# Nanobody variants against a zinicin-like metallopeptidase

Target, a zinicin-like metallopeptidase from Eubacteriales: MNAFPDEERFTQILTECADELPDGLFDQLNLGIHVSPMVRTSEASQPQQALYVLGEYRKDAMGRSIVIYYGSFARLFSHLSEEALRSRMRETLRHELRHHLEHQGGEYDLEWEDHLQMEEYRARLQKK

Starting nanobody, numbered sequentially along the chain: QVQLQESGGGLVQAGGSLRLTCALSERFRGASVTGWFRQPPGKEREFVASLARSLRTTHYTDSVKGRFTISRDNAENTLYLQMNSLKTEDTAVYYCAALVETYDDGDGPTSYWGQGTQVTVSS

All structures and effects on binding described here are computed predictions, not laboratory measurements.

## Around target Asn30, Leu31 and His34

The first trial, phenylalanine in place of Val33 in the binder's CDR1, scores far below the starting design. Valine rests against target Leu31, whereas the variant has no reliable pose, perhaps because the ring is too large.

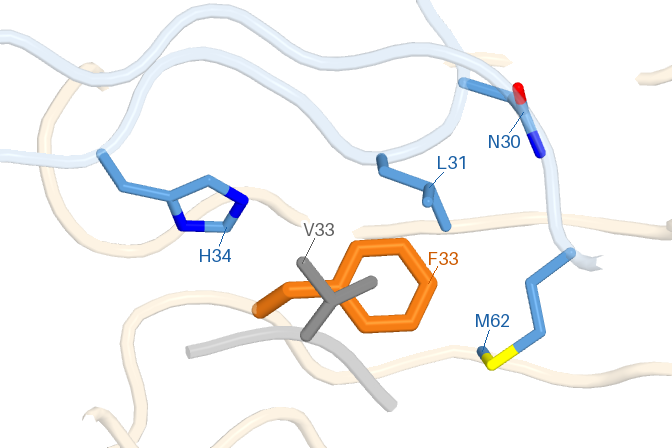
Phenylalanine (new, orange) in place of Val33 (old, gray), with target Asn30, Leu31, His34 and Met62 in blue. These views use one predicted model apiece and draw its polar contacts as dashes; the description keeps to bonds found in a majority of the models.

Histidine in place of Ser50 in CDR2 is strongly disfavored by the calculation. The small serine hydrogen-bonds to the backbone of target Asn30. With histidine no convincing complex emerges, suggesting little spare room.

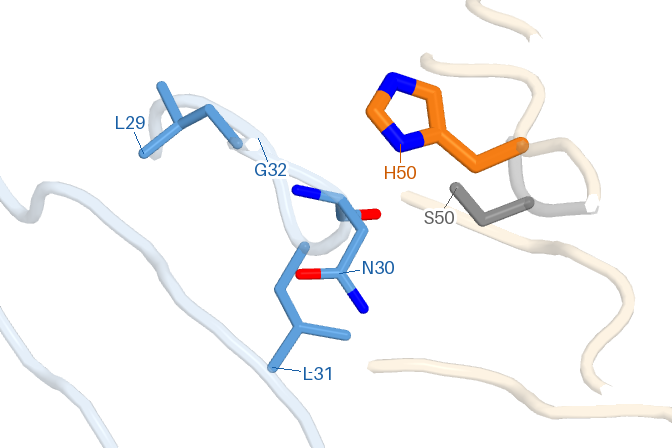
Histidine in place of Ser50, with target Leu29 through Gly32.

Asparagine in place of Glu101 in CDR3 scores about level with the start and is not kept. Glutamate's contact with target His34 disappears, so it seems to contribute little.

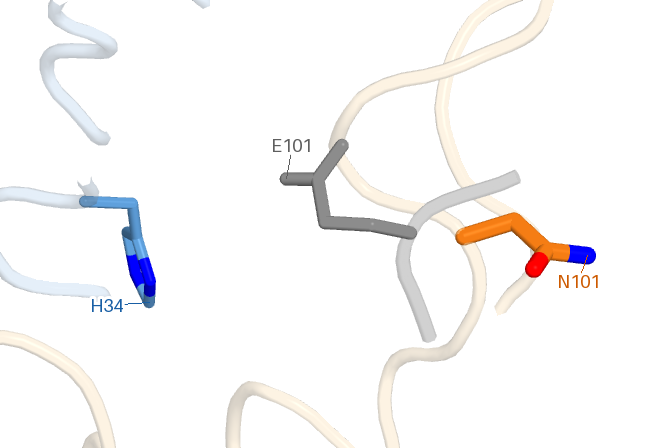
Asparagine in place of Glu101, with target His34.

Isoleucine in place of Val33 is predicted to weaken binding. It touches target His34 as well as Leu31, but binder Leu55 trades target Leu14 and Thr15 for Thr11 and loses its backbone hydrogen bond to target Ile33. One extra carbon may displace CDR2.

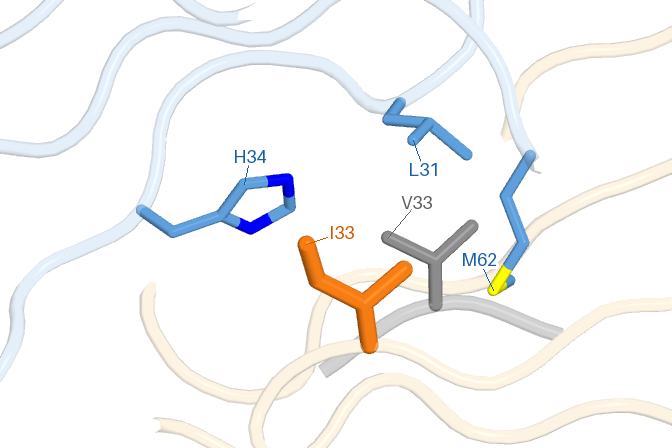
Isoleucine in place of Val33, with target Leu31, His34 and Met62.

## CDR2 and the target strand at Ile33

Glycine in place of Ser54, combined in CDR3 with lysine in place of Ala98 and asparagine in place of Gly108, scores far below the start. Glycine lacks the hydroxyl that bonds to the backbone of target Val35, while the two original CDR3 residues only graze the target. Without a dependable pose, the cause stays unresolved.

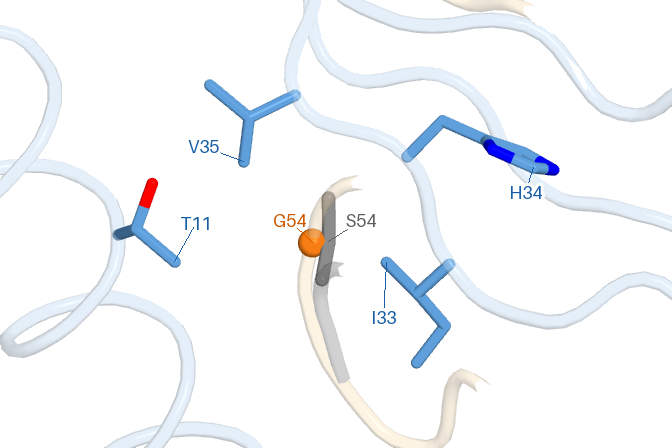
Glycine in place of Ser54, with target Thr11 and Ile33 through Val35.

The calculation also strongly disfavors glutamine in place of Val33 together with valine in place of Ser54 and leucine in place of Tyr103 in CDR3. No pose is trustworthy. A polar group beside target Leu31 or the missing serine hydroxyl could be responsible; Tyr103 has only marginal contact with target Pro37.

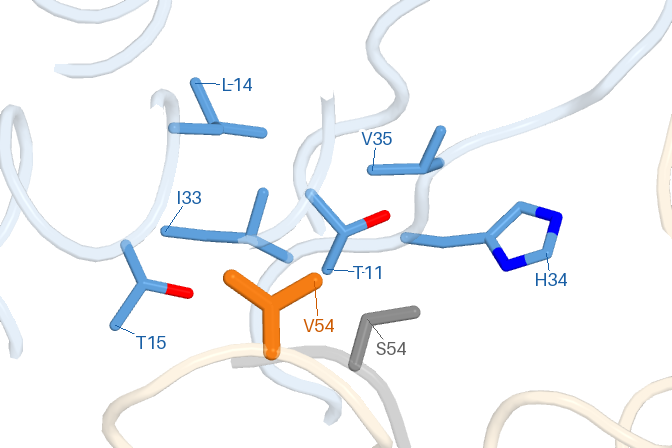
Valine in place of Ser54, with target residues including Ile33, His34 and Val35.

Glutamine in place of Leu55 scores below the start. Leucine packs against Leu14 and Thr15 of a target helix and pairs its backbone with target Ile33. Glutamine touches only Thr11 and Ile33, without that pairing, and binder Arg56 loses contacts too. This patch appears to prefer a nonpolar side chain.

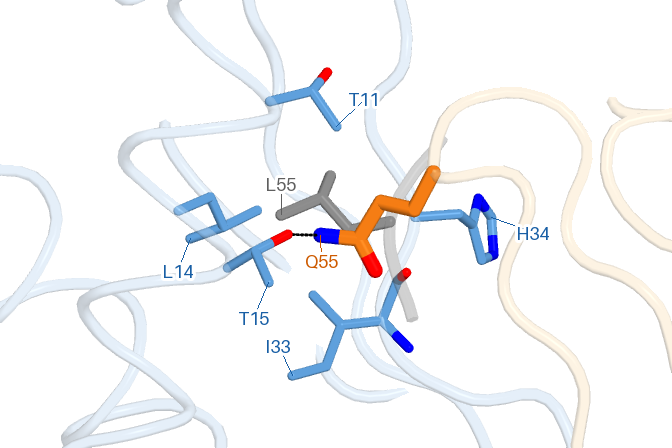
Glutamine in place of Leu55, the old binder overlaid on the new pose, with target Thr11, Leu14, Thr15 and Ile33.

Histidine in place of Ala52 is predicted to weaken binding greatly. Alanine just brushes target Leu31 and Gly32. The variant cannot be placed with confidence, possibly because a rigid ring overfills the gap.

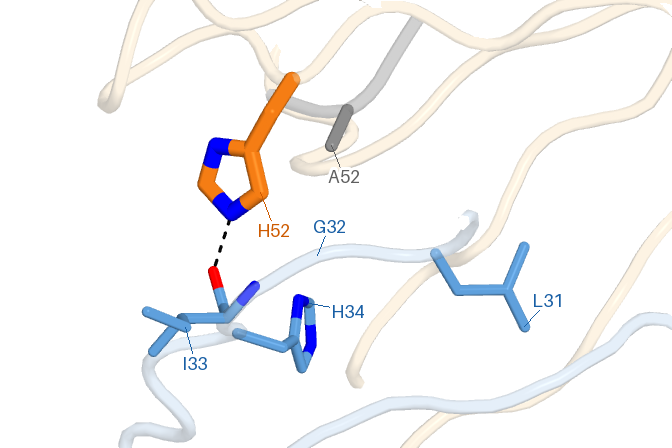
Histidine in place of Ala52, with target Leu31 through His34.

Serine in place of Arg53 scores above the start and becomes the best design so far. Arginine hardly reaches target His34, whereas the short serine hydrogen-bonds to it. That bond, or shedding a bulky charged group, may outweigh binder His59's lost packing against target Leu29.

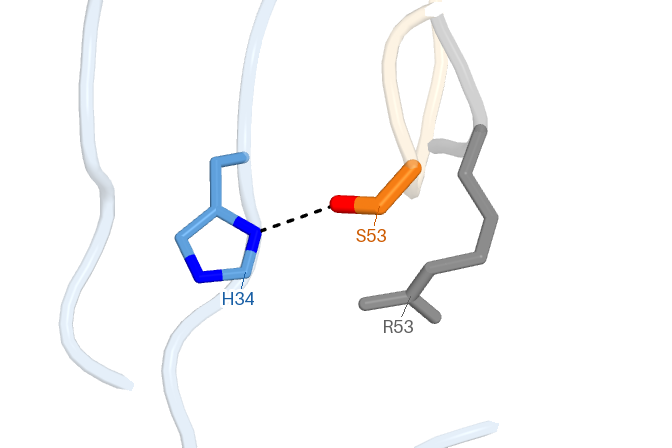
Serine in place of Arg53, with target His34.

Tyrosine in place of Arg56 scores far below the new Ser53 design. Arginine forms a salt bridge with target Asp23 and lies against Phe26 and Ile33. The neutral ring touches target Ala18 and Ile33 but cannot replace the charge pair, and binder Ser53 and Ser54 lose their hydrogen bonds.

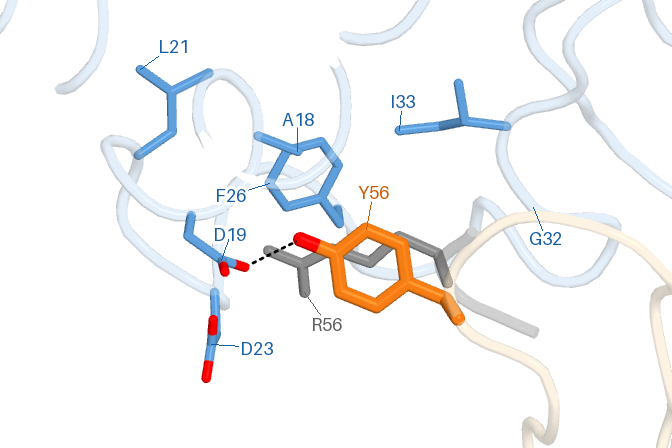
Tyrosine in place of Arg56, with target Ala18, Asp23, Phe26 and Ile33.

Asparagine in place of Ser54 is disfavored by the calculation. It retains the bond to the backbone of target Val35 but no longer packs there, and binder Ser53 loses its bond to target His34. The longer side chain may hold the loop away.

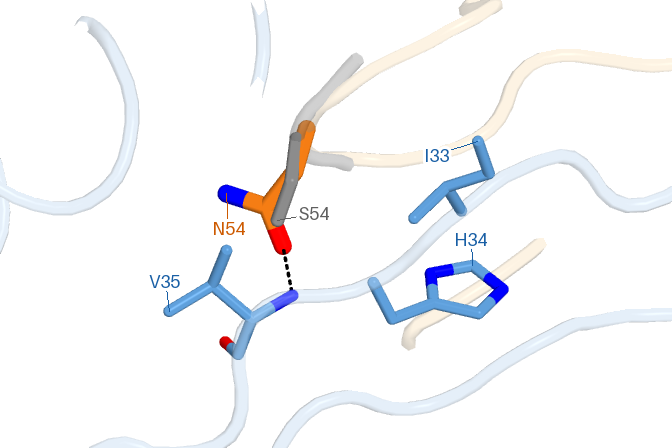
Asparagine in place of Ser54, with target Ile33, His34 and Val35.

## CDR2, CDR3 and the target loop at Met62

A trial combining valine in place of Ala52, arginine in place of Leu99 and proline in place of Tyr103 is predicted to strengthen binding, and all three are carried forward. In a shifted pose, Val52 meets target His34 and Pro103 meets target Met38. Arg99 in CDR3 exchanges leucine's packing on target Met62 for a salt bridge to Asp60 and a hydrogen bond to Ser65, despite the like charge of target Arg58 nearby. No single mutation can be credited.

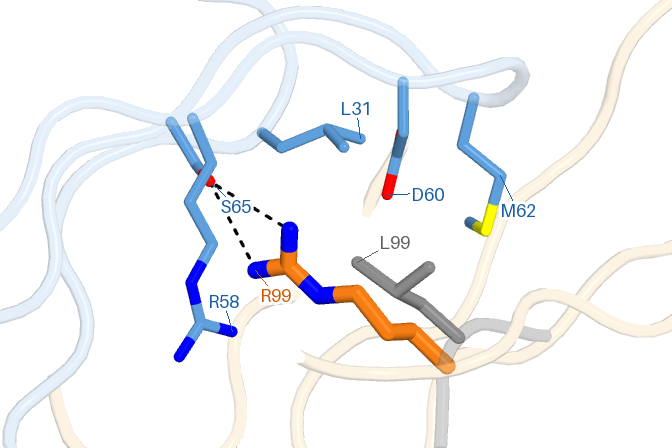
Arginine in place of Leu99, with target Arg58, Asp60, Met62 and Ser65.

Tyrosine in place of His59 in CDR2, with glutamine in place of Gly106 and methionine in place of Ser111 in CDR3, scores below the best design so far. Tyrosine spreads along target Phe26 through Asn30, but the pose moves and binder Ser54 loses its bonds to target His34 and Val35. Met111 gives up serine's contact with target Met62, while Gln106 stays peripheral. The new contacts apparently fail to repay these losses.

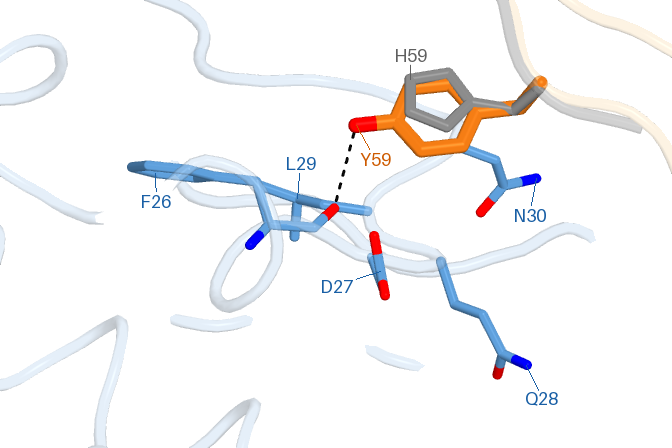
Tyrosine in place of His59, the old binder overlaid on the new pose, with target Phe26 through Asn30.

Together, leucine in place of Ser32 in CDR1, glutamine in place of Val52 and tyrosine in place of Leu55 are strongly disfavored. Leu32 still touches target His34, Gln52 moves from His34 to target Leu31, and Tyr55 swaps target Thr11 and Val35 for Thr15. Binder Ser54 loses its bond to His34, so the larger side chains may collectively crowd the strand.

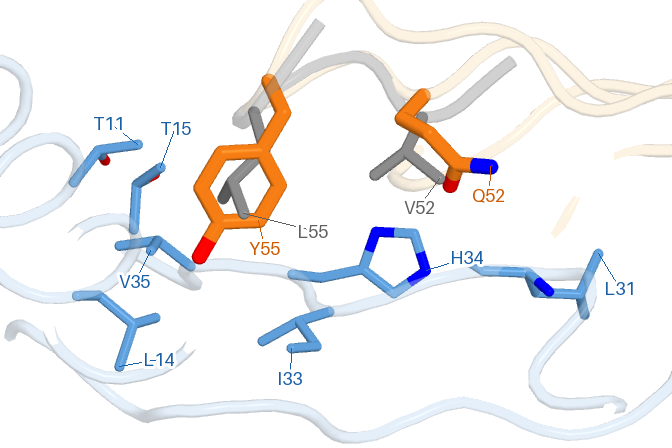
Tyrosine in place of Leu55 and glutamine in place of Val52, with target Thr15, Leu31, Ile33 and His34.

Aspartate in place of Pro103 leaves predicted binding essentially unchanged, and proline stays. The contact with target Met38 vanishes, suggesting that it is dispensable.

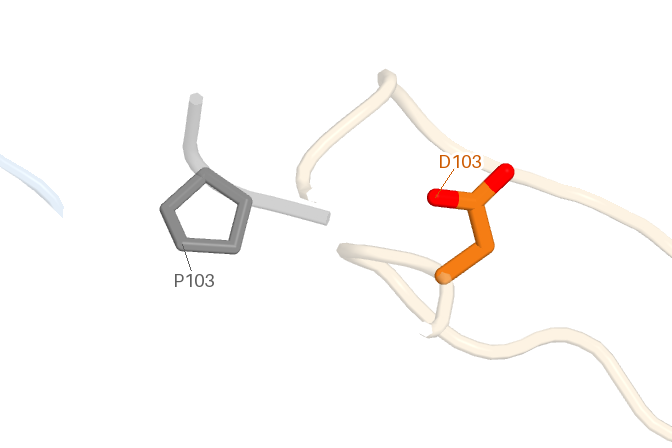
Aspartate in place of Pro103, the old binder overlaid on the new pose, with no target residue near enough to draw.

Glutamate in place of Ala97 in CDR3 is predicted to weaken binding sharply. Alanine's contact with target Met62 goes, as does that of binder Ser111, and binder Val33 leaves target Leu31. A longer, charged side chain probably suits this nonpolar spot poorly.

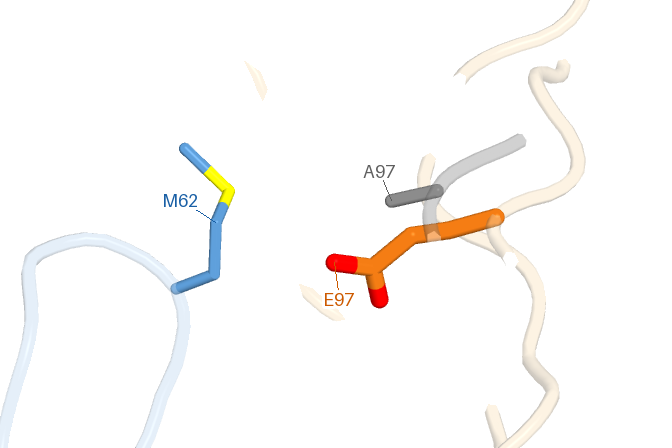
Glutamate in place of Ala97, with target Met62.

With isoleucine in place of Arg99, proline in place of Gly106 and serine in place of Asp107, the binder scores below the best design so far. Isoleucine touches target Met62 but forfeits the links to Asp60 and Ser65. That is a plausible cause, since the other two positions hardly engage the target, although they could reshape CDR3.

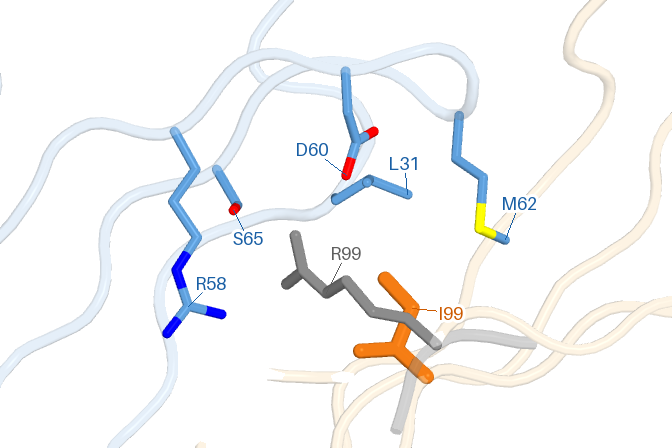
Isoleucine in place of Arg99, with target Arg58, Asp60, Met62 and Ser65.

Aspartate in place of Ser111 is favored by the calculation and is kept. Like serine it touches target Met62, and it brings a like charge near target Asp60, so its own contacts do not explain the gain. Elsewhere, binder Val52 settles against target Leu31 and Gly32, while binder Ala97 leaves Met62 and Arg99 loses its bond to target Ser65.

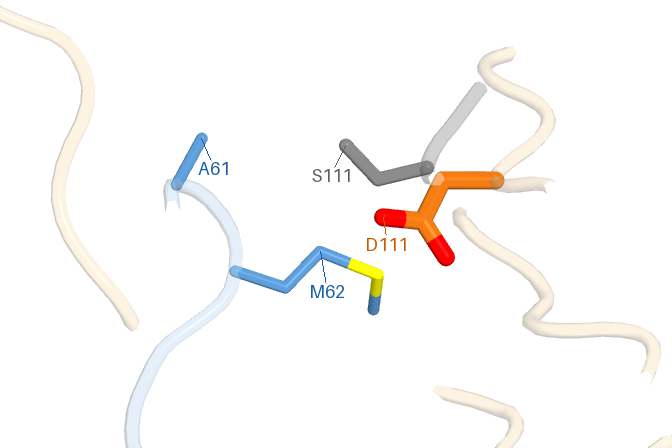
Aspartate in place of Ser111, with target Ala61 and Met62.

## The interface as a whole

The best design overall scores far above the start and has a confidently predicted interface. It carries Val52, Ser53, Arg99, Pro103 and Asp111.

Final sequence: QVQLQESGGGLVQAGGSLRLTCALSERFRGASVTGWFRQPPGKEREFVASLVSSLRTTHYTDSVKGRFTISRDNAENTLYLQMNSLKTEDTAVYYCAARVETPDDGDGPTDYWGQGTQVTVSS

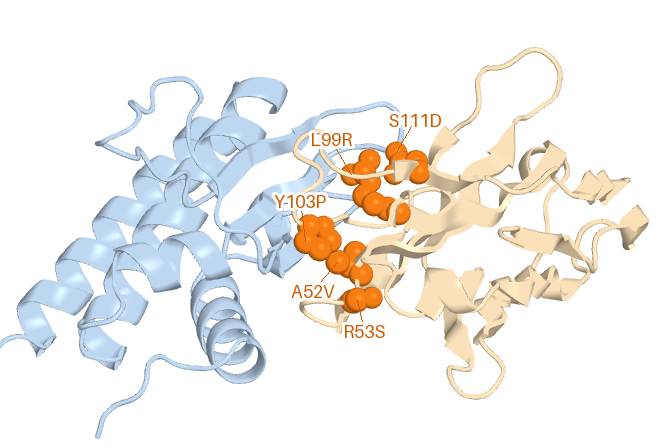
The final complex, target in pale blue and binder in pale orange, with side chains that differ from the start as orange spheres.

The predictions favor a compact CDR2 along target Asn30 through Val35: serines at binder positions 50 and 54 for hydrogen bonds to the target backbone, a small nonpolar residue at 52, and leucine at 55 between helix and strand. Serine is preferred to arginine at 53, and arginine to tyrosine at 56, although neither keeps a steady contact in the final model. In CDR1, valine at 33 suits target Leu31.

Target Met62 forms a second anchor, surrounded by binder framework residues Phe37 and Trp113 and by CDR3. Here the calculation favors alanine over glutamate at 97, aspartate at 111 and probably arginine at 99, which pairs with target Asp60. Binder position 103 appears tolerant. The predictions argue against rings at binder positions 33, 50 and 52, larger residues at 54 and a polar replacement for Leu55.